User: The target is an antibiotic biosynthesis monooxygenase from Nocardia, possibly just one domain of it.

Target sequence: MNHPDLAGIVLARHQVDDPEHQQFMAARLAERDLPPGLAAVIVLLDLRGTAVLTQELWTIPPTATTVFRPRHSLIFDPDGASDCTVVTTFTFPTDRDAAAWTDLLAEALRSHPAEGLLAQRLSTHGDSVLNCSDWTAPAAHQAFIENTPDTAAWHRVSNYPGLTHGPGARCRVYRPGEF

Starting binder, a 67-residue minibinder: MSAEEFLDDLLSRIDDEEAAERVRRLFEKFMRSGAESGGSSEEEAIERFKAMIIGYSDDDAVVEAVR

Co-folded model of the target and the binder:
Amino acid sequence: MNHPDLAGIVLARHQVDDPEHQQFMAARLAERDLPPGLAAVIVLLDLRGTAVLTQELWTIPPTATTVFRPRHSLIFDPDGASDCTVVTTFTFPTDRDAAAWTDLLAEALRSHPAEGLLAQRLSTHGDSVLNCSDWTAPAAHQAFIENTPDTAAWHRVSNYPGLTHGPGARCRVYRPGEF
Amino acid sequence: MSAEEFLDDLLSRIDDEEAAERVRRLFEKFMRSGAESGGSSEEEAIERFKAMIIGYSDDDAVVEAVR
């Protein structure tokens, strides 16, 4: 999703009991009216069938408690078809650490893009980072985890002091009428 | 708990030998990366590994074993 000048991104997670309820919840969330300032709602189906995630893309400041501000948007293949969007949060000892880490990650990816990675979006809220990435398939993301480059740059990213790996999910974007 | 003790306990809970071998290799990669960086403790590397498995693995037995 390419939107100009976002003021903020609001992430929400909605637990569901099973994949049938997941589809029902996703359809409900996708049918919402978009008030002024809400440019889009991206609805994501967790691949384990346990949750629906939403990303609200705001062009004016939302009133939510946690609002992520875009910091990096890397587009590696704008026309590629994505079958997996990975959403992960990370936390750090300070907001400066969160910002510095996102800069290190963006530089590592620009220098050596991962196979199957189509786009990477990084945003921050205080000491927290929202990482969203589009992959050609879940297997491509798994291969990246297993084969992350053995370089000083990637070791610094992976082992940044005080980095806490928050909840993560592999998801598929919900597209009405295709399921 | 040491990395070796954690790994032994984890692998003892995974019945599928191929799944256990994949888990072992990934864990060793995580721990090697942490050691080479010098930027994180053994405990921090273990917690990142656990979070990664819980967040991304599609193998319920592996996820439960990590919990």

Where does it sit?

Advisor: The site spans the target's helical residues around I145, E146, H155 and N159, a strand surface including V86, T88 and H165 to R170, and loops that include R48. Binder helices 2 and 3 make most of the contacts. Every structure and outcome here is a model's prediction, not a laboratory measurement.

User: The first step is A51K. Binder A51, in helix 3, rests against target H165. Is binding enhanced?

Advisor: No, predicted binding is diminished. The model cannot place the variant reliably, and a long, charged lysine may not fit where a methyl group meets the histidine.

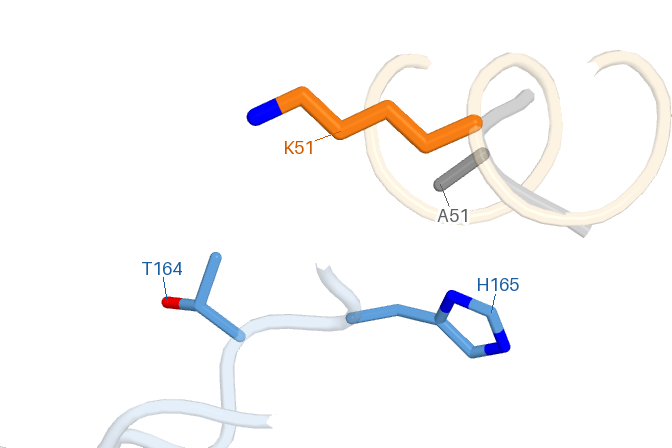
A51K beside target T164 and H165, with the old side chain gray, the new one orange and target residues blue. These views use one predicted model apiece and draw its polar contacts as dashes; the description keeps to bonds found in a majority of the models.

User: Binder K29 lies along target E146, N147 and T148, and G55 grazes G168 to R170. Binder Y56 nestles among V86, H141, I145 and the H165 strand, hydrogen bonding to T88. Would K29L/G55V/Y56F disrupt binding?

Advisor: Yes, severe disruption is predicted, with no dependable pose. Phenylalanine lacks the hydroxyl that bonds to T88, but the three mutations cannot be judged separately.

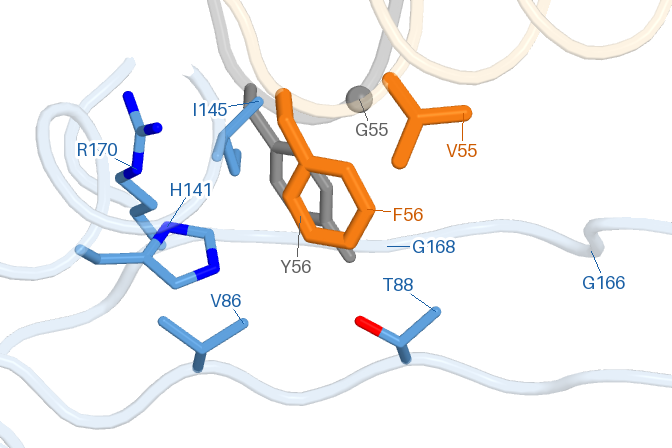
Y56F and G55V near target T88, H141, I145 and G168.

User: K29V/A51T/I54E changes the binder's contacts with target E146 to T148 and H165, plus I54, which brushes target R48. How does it compare with the current lead?

Advisor: It is predicted to bind worse, and its placement is uncertain. A glutamate might suit an arginine, but any such benefit fails to rescue this combination.

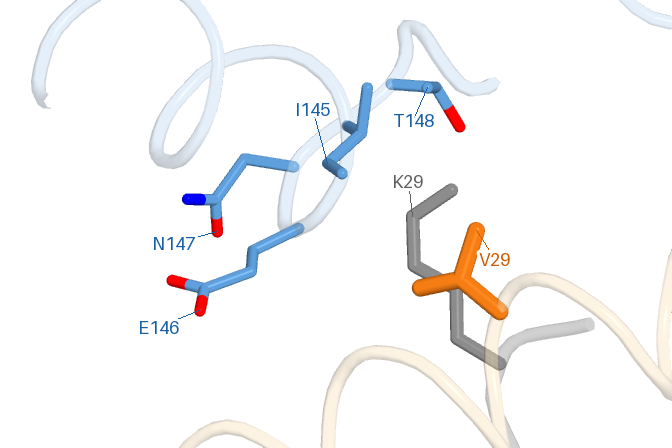
K29V beside target I145, E146, N147 and T148.

User: K29N/I53Y/Y56D replaces the same lysine and pocket tyrosine, along with binder I53, which has no stable target contact. Does complementarity improve?

Advisor: No, modelled binding worsens greatly, and no trustworthy pose emerges. A short, charged aspartate seems a poor substitute for a ring lying against valine and isoleucine, though the other mutations may contribute.

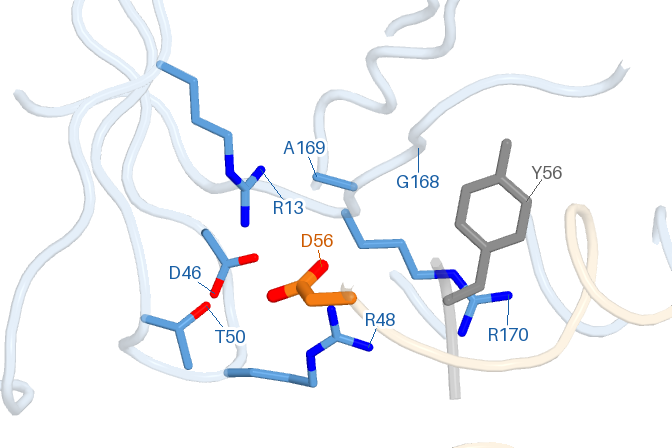
Y56D laid onto the earlier design's pose, with target R48, G168, A169 and R170.

User: The binder has its own R48, which hydrogen bonds to target N159 and the S158 backbone and leans on L163. Does R48Y bind less well?

Advisor: No, just as well in the prediction. The tyrosine lies against target F90, L163 and H165, so nonpolar packing plausibly makes up for the lost hydrogen bonds. With no gain, the starting design remains the current lead.

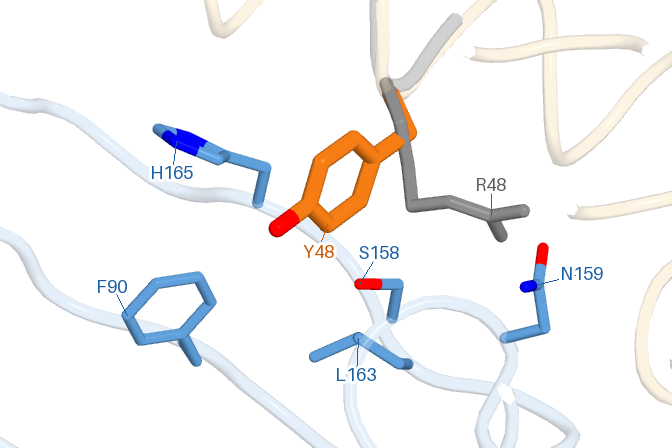
Binder R48Y among target F90, S158, N159, L163 and H165.

User: Binder E4 has no lasting contact, K29 meets target E146 to T148, and E36 hydrogen bonds to H155 while sitting near the like-charged D150. Is binding enhanced by E4R/K29R/E36R?

Advisor: No, it is predicted to be greatly diminished. Reversing the charge beside D150 looks sensible in isolation, but without a reliable pose the contacts cannot explain the loss.

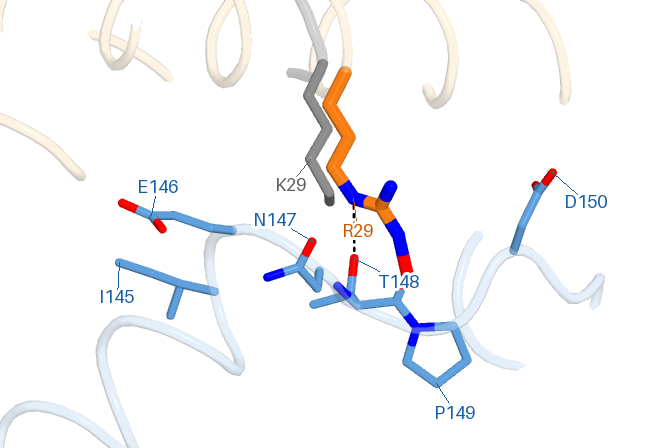
K29R near target E146, N147, T148 and D150.

User: Binder L26, in helix 2, sits against target I145 and E146. Would L26S disrupt binding?

Advisor: Yes, the model predicts a large loss and cannot settle on a pose. Serine is probably too small and polar to cover the surface that leucine does.

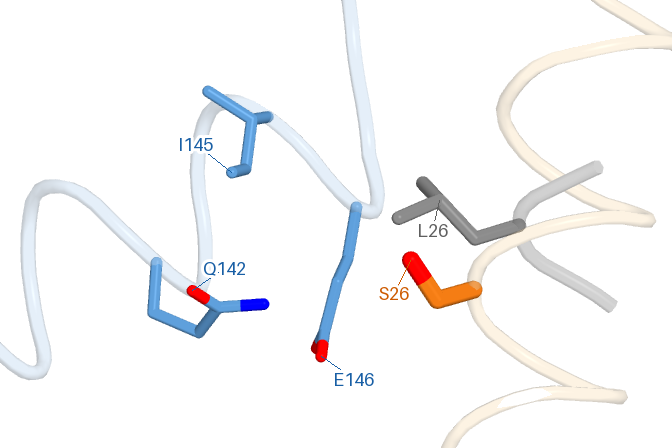
L26S beside target Q142, I145 and E146.

User: Binder G39, in the loop after helix 2, only skims target N159 and P161. Following G39L, how does binding compare?

Advisor: It is predicted to be far better, and G39L becomes the current lead. The leucine packs against target R156 and N159, while binder S40 gains a hydrogen bond to N159 and binder R48 packs on it too. The added side chain likely fills unused space, showing how even polar residues offer surface for packing.

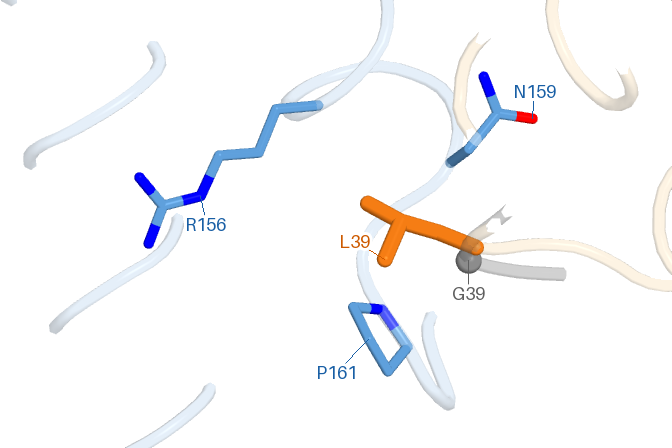
G39L with target R156, N159 and P161.

User: Binder S33, in helix 2, hydrogen bonds to target H155 and N159. Does S33L improve complementarity?

Advisor: No, predicted binding worsens sharply. The backbone bond to N159 survives, but both side-chain bonds vanish and binder S37 loses touch with H155. This spot appears to need a small polar group.

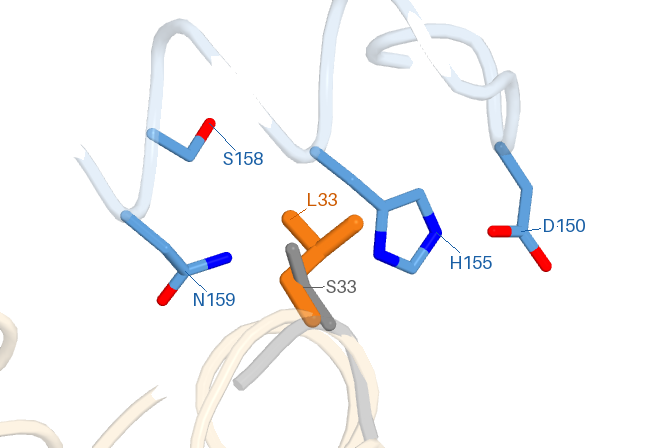
S33L near target D150, H155, S158 and N159.

User: Binder V63, in helix 4, makes slight contact with target R48. Does V63Y bind less well?

Advisor: No, it is expected to bind about as well. The ring packs on that arginine and binder D60 forms a salt bridge with it, but binder I54 loses its backbone bond there. These changes may cancel, and the mutation is not kept.

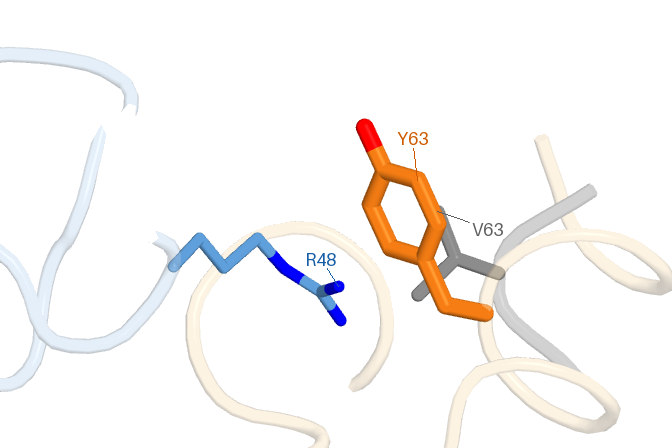
V63Y beside target R48.

User: In the current lead, binder G55 makes a backbone hydrogen bond to target R48. Is binding enhanced by G55Q?

Advisor: No, it is essentially unaltered in the model, so glycine stays. Glutamine bonds to the target's G166 backbone and lies on G168, but binder Y56 loses its packing on H165 and G168. One contact seems to be traded for another.

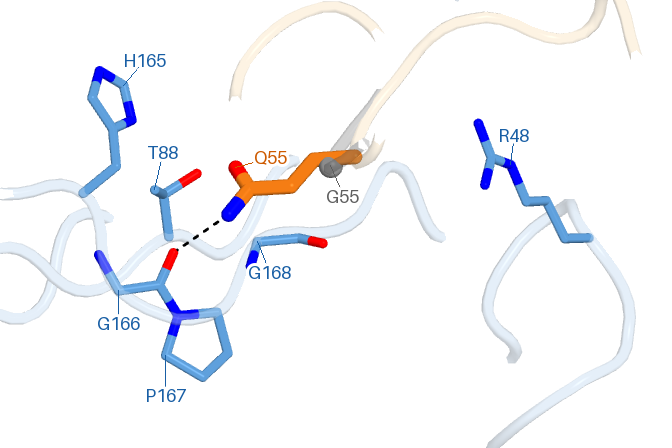
G55Q near target R48, H165, G166 and G168.

User: Would L26R, at the binder leucine touching target I145 and E146, disrupt binding?

Advisor: Yes, a major disruption is predicted. Arginine touches E146 without forming a salt bridge and loses I145, while binder K29 and Y56 each shed a contact. Together with L26S, this suggests that the position prefers a nonpolar side chain despite the nearby acid.

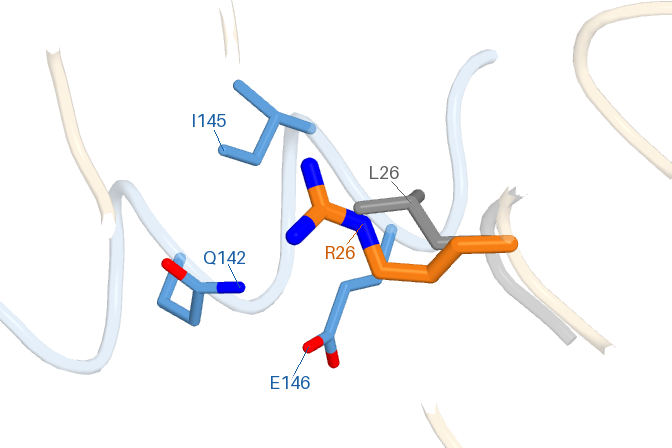
L26R beside target Q142, I145 and E146.

User: Binder K29 now also bonds to the target's T148 backbone, L39 rests on R156 and N159, and M52 touches I145. How does K29N/L39M/M52Q compare?

Advisor: Its predicted binding is far worse. N29 bonds to target T148 and the I145 backbone, M39 adds P161, and Q52 packs on H165 instead of I145. Those new contacts do not account for the drop, and no single mutation can be blamed.

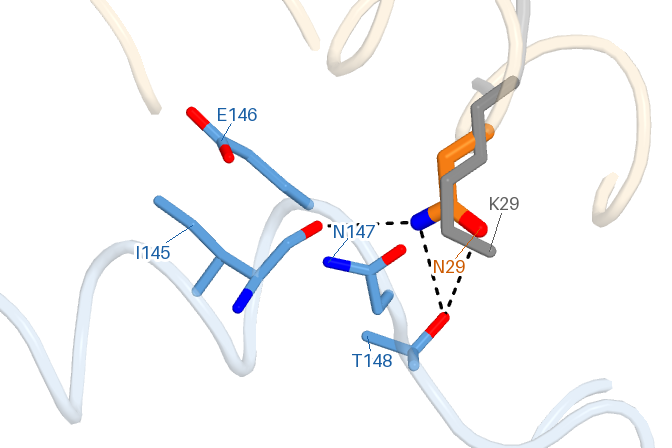
K29N with target I145, E146, N147 and T148.

User: Binder S37, in helix 2, sits against target H155 and N159. Does S37L improve complementarity?

Advisor: No, computed binding worsens markedly. The leucine keeps H155 but loses N159, and binder L39 shifts from R156 toward H155. Extra bulk here probably unsettles the neighboring packing.

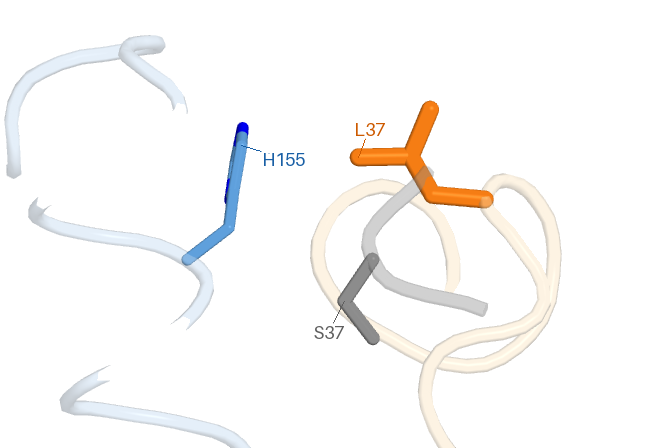
S37L beside target H155, with the old binder laid onto the new pose.

User: S33R/S37Q/A51S replaces both binder serines facing target H155 and N159, and the alanine on H165. Does it bind less well?

Advisor: Yes, far less well by prediction, with no reliable placement. This fits the idea that positions 33 and 37 have little room even for polar side chains, although the mutations are not separated.

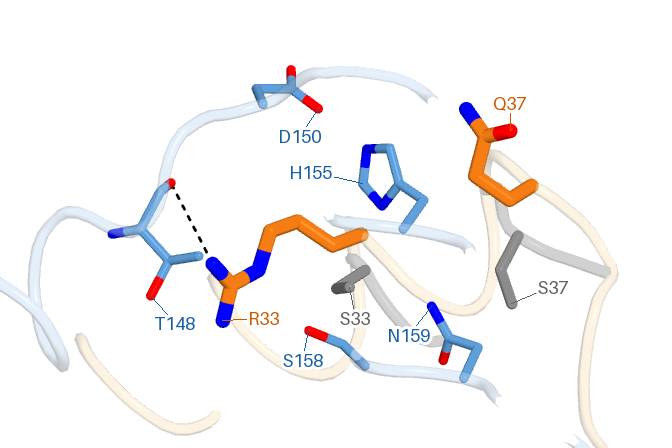
S33R and S37Q near target D150, H155, S158 and N159.

User: Binder S57, in the loop after helix 3, makes a backbone hydrogen bond to target R48. Is binding enhanced by S57Y?

Advisor: Yes, it is predicted to be enhanced, and S57Y joins the current lead. The backbone bond persists and binder D58 gains contact with Q142, although binder L26 and Y56 lose I145. The ring itself shows no new steady contact, so the benefit may be indirect, perhaps through the loop's shape.

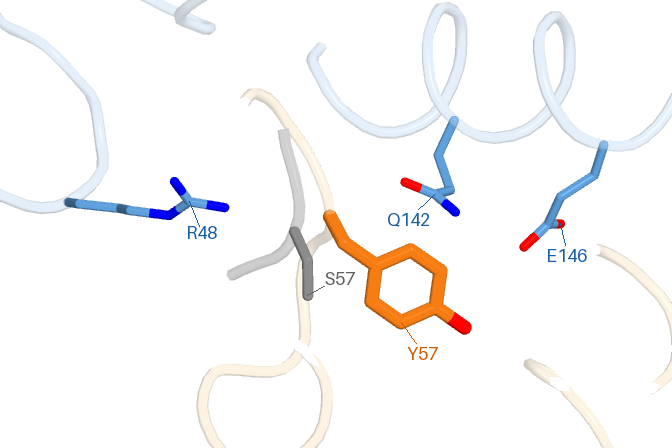
S57Y near target R48, Q142 and E146.

User: Binder S2 and D15 make no regular target contact, while S40 packs on and hydrogen bonds to target N159. Would S2T/D15P/S40I disrupt binding?

Advisor: Yes, heavily, according to the prediction. I40 keeps the packing without the bond, binder S37 loses H155 and N159, and binder D58 loses Q142. Proline could distort the binder from a distance, but the cause is unresolved.

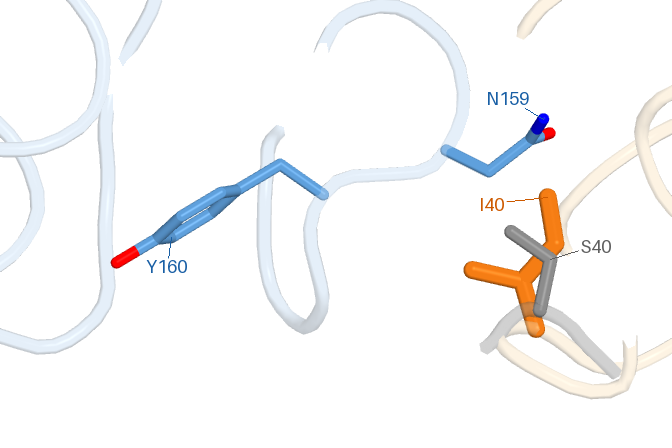
S40I beside target N159 and Y160.

User: Binder G34 grazes target N159, S40 bonds to it, and G55 lightly touches target R48 and G168 to R170. Following G34A/S40I/G55S, how does binding compare?

Advisor: It is predicted to be better, and all three are kept. S55 packs on target G168 and bonds to its backbone, I40 packs on N159, and A34 still only grazes it. Serine may suit the strand's exposed backbone and alanine may steady helix 2, but neither can be credited alone. S40I appears in both a loss and a gain, so its own effect is unclear.

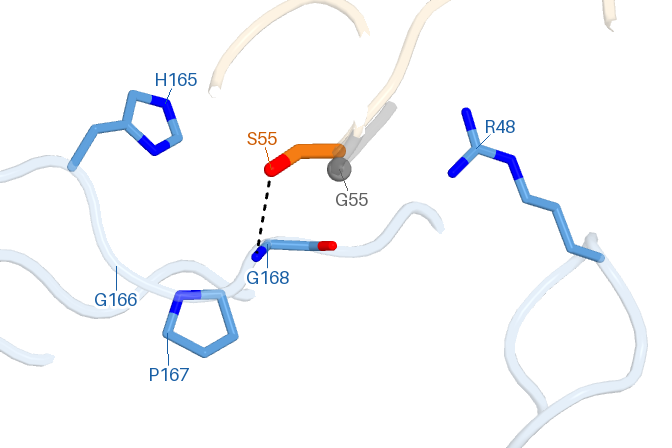
G55S near target R48, H165, G166 and G168.

User: Which design is best overall?

Advisor: The one carrying G34A/G39L/S40I/G55S/S57Y. It is predicted to bind far better than the start, with a confidently modelled interface.

Its sequence is: MSAEEFLDDLLSRIDDEEAAERVRRLFEKFMRSAAESGLISEEEAIERFKAMIISYYDDDAVVEAVR

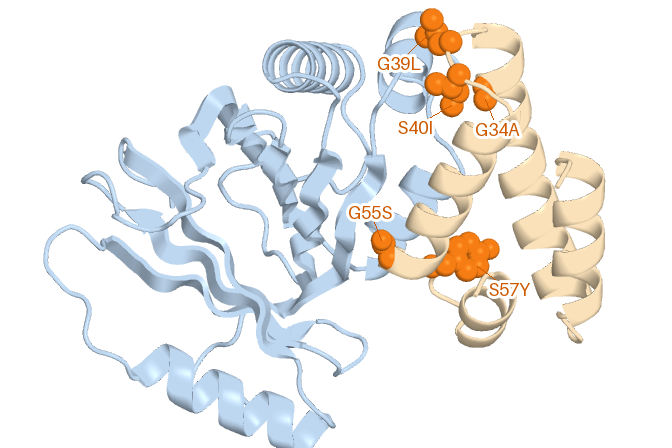
The whole final complex, with the target pale blue, the binder pale orange and side chains that differ from the start as orange spheres.

User: What does this target want from a binder?

Advisor: The predictions favor two main contact regions. Around target H155 and N159, they favor small serines at binder positions 33 and 37, with leucine at 39, the largest gain from a single mutation. Binder R48 adds bonds to nearby target backbone, though tyrosine does comparably. On the strand surface, binder Y56 packs broadly and bonds to T88, flanked by S55 against G168 and Y57, whose backbone meets target R48.

Along the target's E146 to T148 stretch, the favored binder has a nonpolar L26, a salt bridge from R22 to E146, and K29 reaching T148. Every variant replacing K29 or Y56 fares worse, but always alongside other mutations, so their individual importance is less certain.

The predictions disfavor bulk at binder positions 33 and 37, serine or arginine at 26, and lysine at 51. They also give little reward for new contacts that displace existing ones.